# A nanobody against a Flavobacteriaceae deaminase domain protein

The binder covers a surface made mostly of loops and strands, where hydrophobic side chains lie among aspartates and small polar residues. This surface belongs to a CMP/dCMP-type deaminase domain-containing protein from Flavobacteriaceae, and the sequence shown may be one domain of it.

Target: MQDFTQYMEICEALAESALSKGNSMVGSLILLDGKIVAKAEETATSKKDISCHAEMEVIRKARKIIGKNMSGAILISNKEPCVMCSYSIRFHRIDTVIYKAKSKHLGGCSGHFNLLTSNQVPKEWGPPVTCIQIKK

Starting nanobody: EVQLVESGGGVVQPGGSLRLSCAASGFTFIFFHMSWVRQAPGKGPEWVSRISAIGSYTYYADSVKGRFTISRDNSKNTLYLQMNSLRPEDTALYYCARWSASKKELDSSSQGTLVTVSS

Predicted structure:
Amino acid sequence: MQDFTQYMEICEALAESALSKGNSMVGSLILLDGKIVAKAEETATSKKDISCHAEMEVIRKARKIIGKNMSGAILISNKEPCVMCSYSIRFHRIDTVIYKAKSKHLGGCSGHFNLLTSNQVPKEWGPPVTCIQIKK
Amino acid sequence: EVQLVESGGGVVQPGGSLRLSCAASGFTFIFFHMSWVRQAPGKGPEWVSRISAIGSYTYYADSVKGRFTISRDNSKNTLYLQMNSLRPEDTALYYCARWSASKKELDSSSQGTLVTVSS
């Protein structure tokens, strides 16, 4: 997955920015047709809002540009989305999630609560998300 | 510039098989869903199949489901359509097209290759 390395570097830079502000070291972006439509860093501590994960923030930004139906979009994050973010990703029909570091407990791709890859979600949410882990 | 070049068309008897190829250049192939479209003589375009950018999901028109298989090789920037159990009504000009997720429509297409299914 050499073609996605440059985008992961952007996510890592966003993650470092989040850490410098006292937030968790997570950065995310969304691609549509090969173009970045949104970027975000984690802001949960800064905003005193546990729901402000990088993935949630980037989806909020992308929704303003491309709307609720994000079919065809690729979400890239330096860390595996948690269950909360996985719900939002799946609900918005994002086709692919690319991540670097696994989540230890509640990862949506590889964890026990695998909401991104499960077939047990409502049919209107579409098929399972393609999860790809990039290792350095 | 976006370029899509197809090959593999020809004449085949009913029940036969053909494999179409579509070589892509001028854009980053793995970022785009790709489609096959056909146009029978005297008819409008008919969508045949679509494959997601990574290749995890495939979609088919009811008229070809179970007989045609779309696939892609992202390392070769190539899209494929395997057509089995061909019928005379499959006779058409077949072309590949790039799907734009932002526009939710096809935005580039090849010129097409003729597939003729006849005795």

Residues are numbered sequentially along each chain, not by an antibody scheme. All structures and outcomes here are model predictions, untested by experiment. Each trial makes two substitutions in the incumbent, the best design so far.

Trial 1. S56R/Y57F replaces a serine hydrogen-bonded to target T130 and a tyrosine that lies on target P127 and P128 and bonds to the backbone of P128 and V129. The pair is a large loss for predicted binding. No reliable bound structure emerges. Arginine may be too long for the serine's place, and phenylalanine lacks the tyrosine hydroxyl, but their effects cannot be separated.

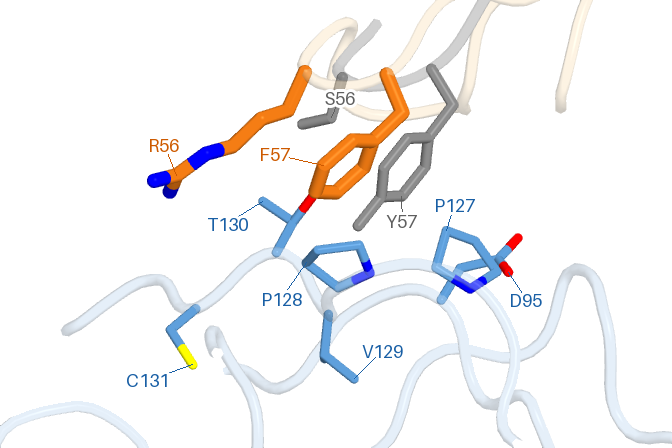
S56R/Y57F beside target P127, P128, V129 and T130, with old side chains gray, new ones orange and target residues blue. In every panel, a dashed line is a polar contact in that particular model; the text follows the consensus of the predictions, so the two can differ.

Trial 2. I30Y/A101S changes an isoleucine resting on target D3 and F4, and an alanine that touches target L32 and G72 and bonds through its backbone to D33. With this pair included, the binder is predicted to outbind the incumbent, and both substitutions are carried forward. Binder Y30 lies against target Q2 and F4 and hydrogen-bonds to the D3 backbone, while binder N74 gains a bond to target Q2. Binder S101 keeps the contacts with target L32 and D33. The added hydrogen bonds at the target's N-terminus plausibly account for the gain.

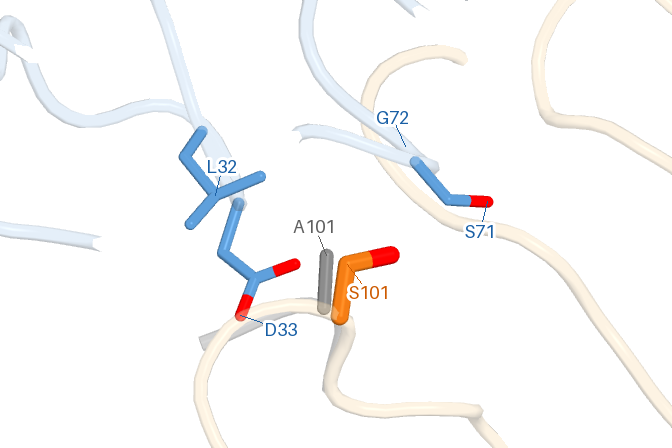
A101S beside target L32, D33, S71 and G72.

Trial 3. S100E/S101Q lengthens two serines that hydrogen-bond to target D33, the second through its backbone. Following the change, the modelled complex is much less stable. The binder cannot be placed with confidence. Glutamate probably repels the target aspartate, and glutamine may crowd target L32.

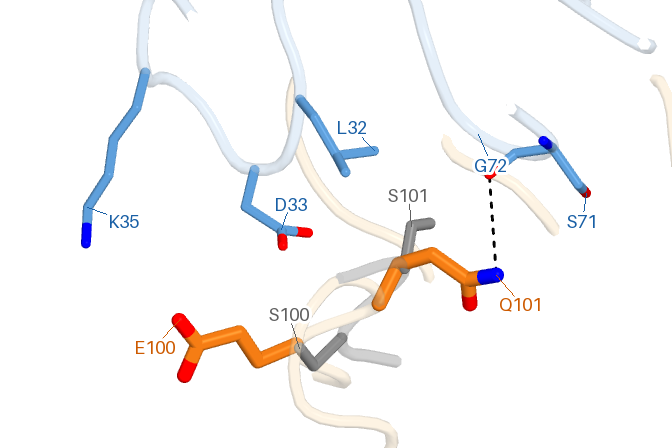
S100E/S101Q beside target L32, D33 and K35.

Trial 4. Y30L/S56D exchanges the tyrosine on target Q2, D3 and F4 and the serine bonded to target T130. The variant loses much of its predicted affinity, and its contacts are uncertain. Leucine gives up the tyrosine's ring and hydroxyl, but the similar isoleucine served at the start, so the new charge at binder position 56 may matter more.

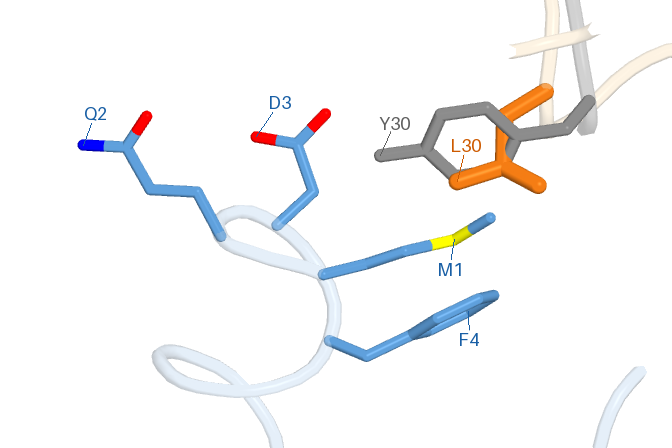
Y30L beside target M1, Q2, D3 and F4.

Trial 5. Y30W/I54T alters the same tyrosine and an isoleucine lying against target F4, T96 and I132. The pair is a loss for predicted binding. Binder W30 still covers target Q2 and F4 but makes no bond to the D3 backbone, and binder N74 releases target Q2. Binder T54 bonds to target T130 instead of meeting the isoleucine's partners. That bond apparently does not repay the lost polar and hydrophobic contacts.

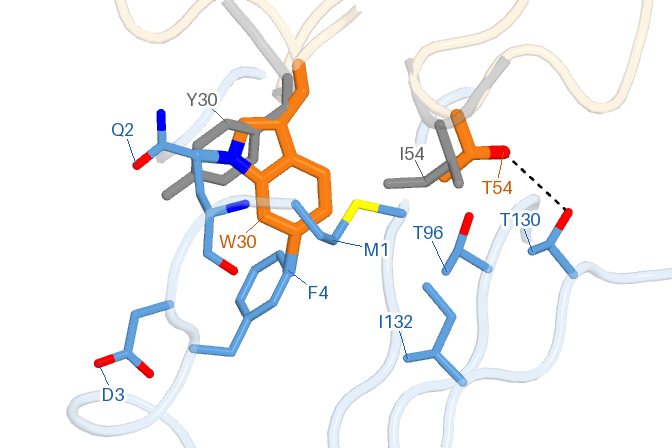
Y30W/I54T beside target Q2, D3, F4, T96, T130 and I132.

Trial 6. S101G/K104I replaces the serine beside target L32 and D33 and a lysine that only grazes target N69 and S71. As long as both are included, the binder is expected to fall far short of the incumbent. No dependable binding geometry is found. Glycine may loosen the backbone that bonds to target D33, though isoleucine could also disturb this binder loop.

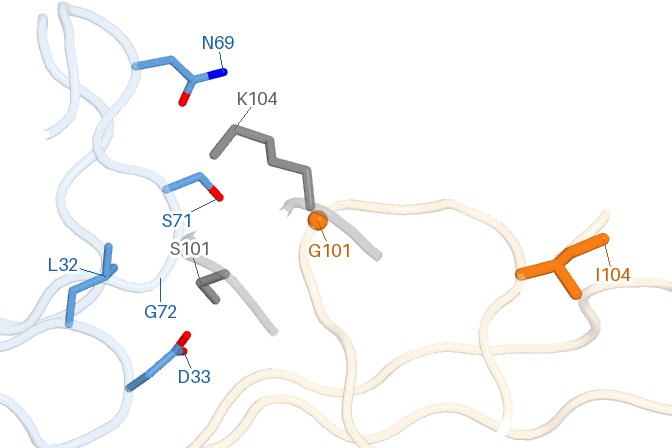
S101G/K104I, laid onto the earlier design's pose, beside target L32, D33, N69 and S71.

Trial 7. Y30N/F31K changes the tyrosine at the target's N-terminus and a phenylalanine seated among target F4, Y7, L31 and G34. Following these substitutions, the computed complex is far less stable. Its arrangement is unresolved. Both rings next to target F4 are gone, and putting a charged lysine into that hydrophobic patch is probably costly.

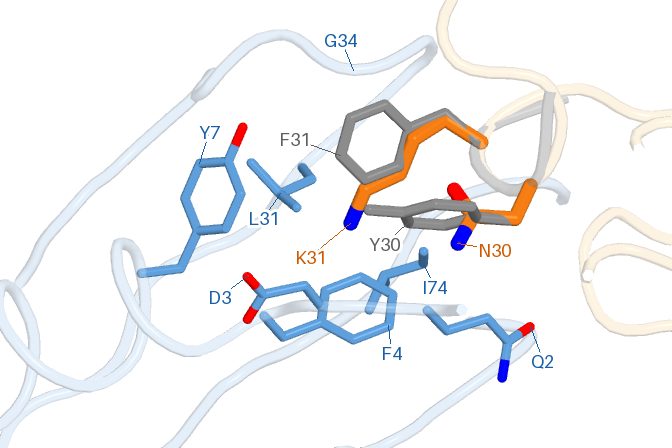
Y30N/F31K, laid onto the earlier design's pose, beside target Q2, F4, Y7, L31 and G34.

Trial 8. I54H/S100R replaces the isoleucine on target F4, T96 and I132 and a serine bonded to target D33. The variant loses predicted affinity. Binder H54 hydrogen-bonds to target Q2 and T96 but leaves F4. Binder R100 forms a salt bridge with target D33 but approaches the positive target K35, and binder Y57 loses its hold on target P128. Repulsion and lost packing may outweigh the new polar bonds.

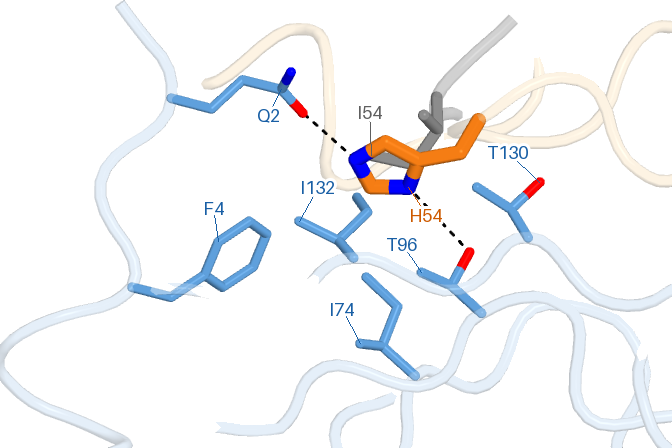
I54H beside target Q2, F4, T96, T130 and I132.

Trial 9. Y30W/S101T enlarges the tyrosine bonded to the target D3 backbone and the serine against target L32. The combination is a large loss for modelled binding, leaving no trustworthy pose. Since the W30 variant in trial 5 still docks, suspicion falls on threonine, whose branch may fit poorly beside target L32 and D33.

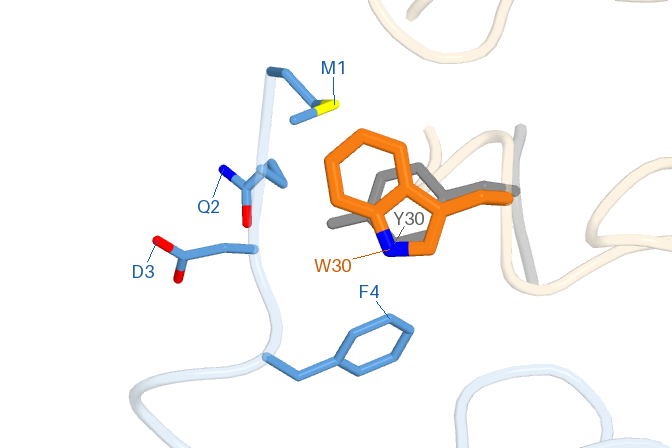
Y30W beside target M1, Q2, D3 and F4.

Trial 10. F32I/S102K changes a phenylalanine resting on target D33 and a serine that touches target L32 and bonds to D33 through both backbone and side chain. With these included, the binder is predicted to underperform the incumbent by a wide margin. The new contacts cannot be read reliably. Lysine complements the aspartate's charge but may be too long here, and the missing ring could matter too.

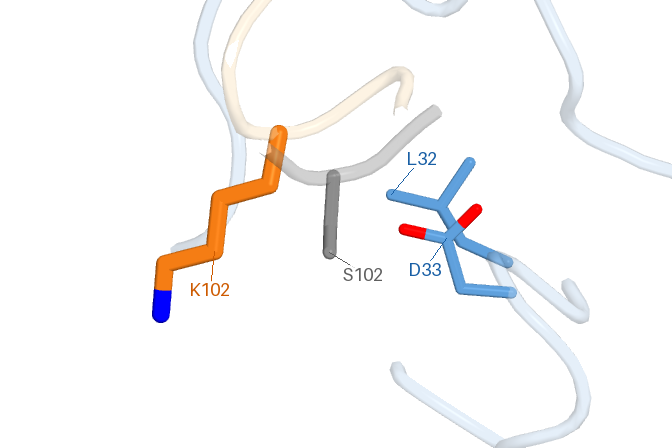
S102K beside target L32 and D33.

Trial 11. F31L/S102A trims the phenylalanine among target F4, Y7, L31 and G34 and the same serine bonded to target D33. Following the change, the modelled complex is more stable, and this variant becomes the incumbent. Binder L31 retains target F4 and G34, and binder F32 now reaches G34 as well. Binder A102 keeps target L32 and the backbone bond to D33, so the serine hydroxyl appears dispensable. Several contacts are lost, and those remaining do not readily explain the gain.

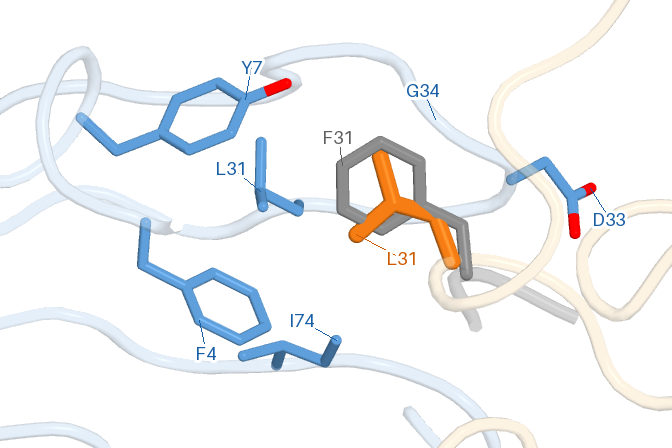
F31L beside target F4, Y7, L31 and G34.

Trial 12. L31Y/F32Y replaces the leucine on target F4 and G34 and the phenylalanine on target D33 and G34. The variant's predicted affinity drops sharply. Yet binder Y31 hydrogen-bonds to target Y7, and binder Y32 to the target D33 backbone, so the contacts alone do not explain the result. Phenylalanine is tolerated at both positions, which suggests that stripping water from the hydroxyls may cost more than their bonds return.

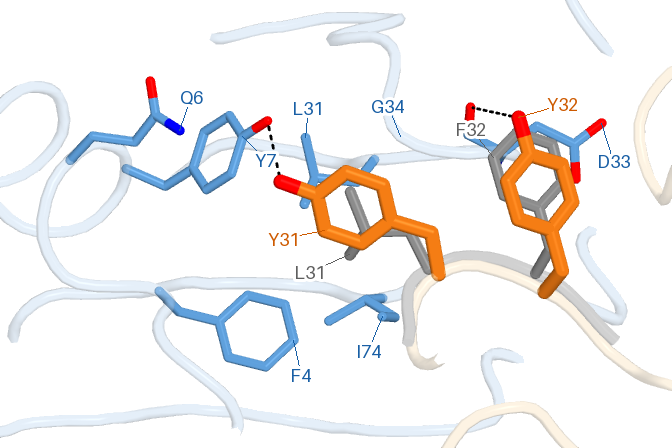
L31Y/F32Y beside target F4, Y7, D33 and G34.

Trial 13. I54F/Y57T changes an isoleucine now touching target F4 and I132, and the tyrosine that lies on target P127 and bonds to the P128 backbone. The pair is a gain for predicted binding and is carried forward. Binder F54 spans target Q2, F4, T96 and I132. Binder T57 keeps target P127 without the backbone bond, and binder N74 loses its bond to target Q2. Broader packing by the nonpolar ring probably outweighs these losses.

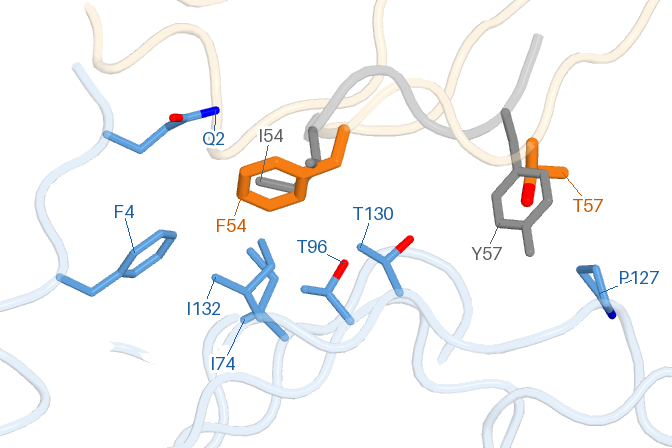
I54F/Y57T beside target Q2, F4, T96, P127 and I132.

Trial 14. F32H/Y59Q replaces the phenylalanine on target D33 and a tyrosine that just brushes target S71. With both included, the binder is expected to underperform the incumbent. Binder H32 still meets target D33, while binder Q59 finds no lasting partner. Despite gains elsewhere, binder S101 loses target G72 and binder A102 loses target L32, suggesting that their loop sits less snugly.

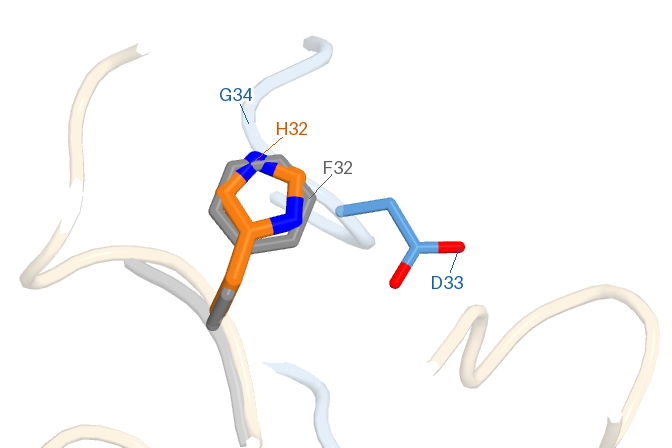
F32H beside target D33 and G34.

Trial 15. L31G/Y59H changes the leucine on target F4 and G34 and the same tyrosine near target S71. Following the substitutions, the computed complex is much less stable. Binder G31 only skims the surface, and binder H59 makes no stable contact. Binder Y30 loses its bond to target D3, and binder F54 and S101 lose target Q2 and G72, respectively. Removing the leucine probably leaves a gap that unsettles neighbouring contacts.

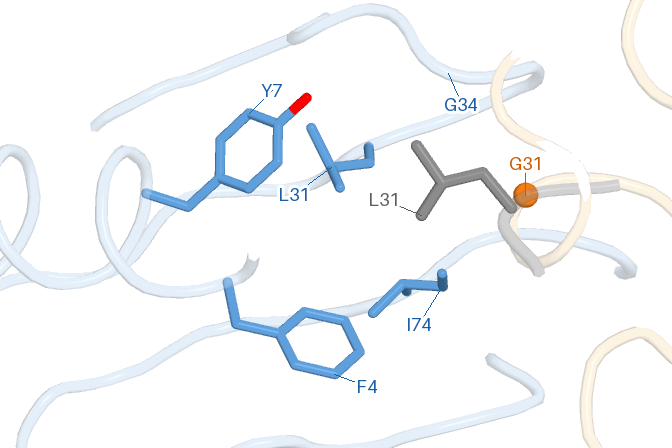
L31G beside target F4, Y7, L31, G34 and I74.

The best design is that of trial 13, carrying I30Y/F31L/I54F/Y57T/A101S/S102A. Its predicted binding is far better than that of the starting nanobody, and its interface is modelled with moderate confidence.

Final nanobody: EVQLVESGGGVVQPGGSLRLSCAASGFTFYLFHMSWVRQAPGKGPEWVSRISAFGSTTYYADSVKGRFTISRDNSKNTLYLQMNSLRPEDTALYYCARWSSAKKELDSSSQGTLVTVSS

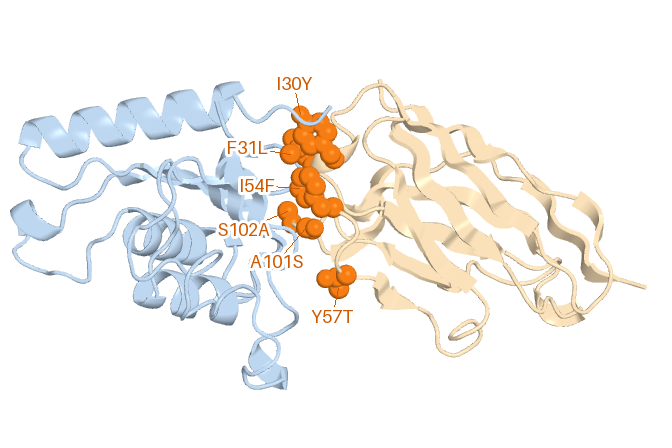
The whole final complex, with the target pale blue, the binder pale orange and side chains that differ from the start as orange spheres.

Because the substitutions come in pairs, what this target wants at any one position is an inference. Around target F4, the predictions favor tyrosine at binder position 30, which also bonds to the target D3 backbone, a nonpolar residue such as leucine at 31, and phenylalanine at 54, reaching target T96 and I132. Around target L32 and D33, they favor phenylalanine at binder position 32 and small, uncharged side chains at 100 to 102, best represented by serine, serine and alanine. Binder H33, never varied, bonds to target D95, binder S56 bonds to target T130, and threonine suffices at binder position 57. The predictions disfavor variants with charges at binder positions 31, 56, 100 or 102, glycine at 31 or 101, larger residues at 101, polar residues at 54, or tyrosines at both 31 and 32, even where a new hydrogen bond or salt bridge forms.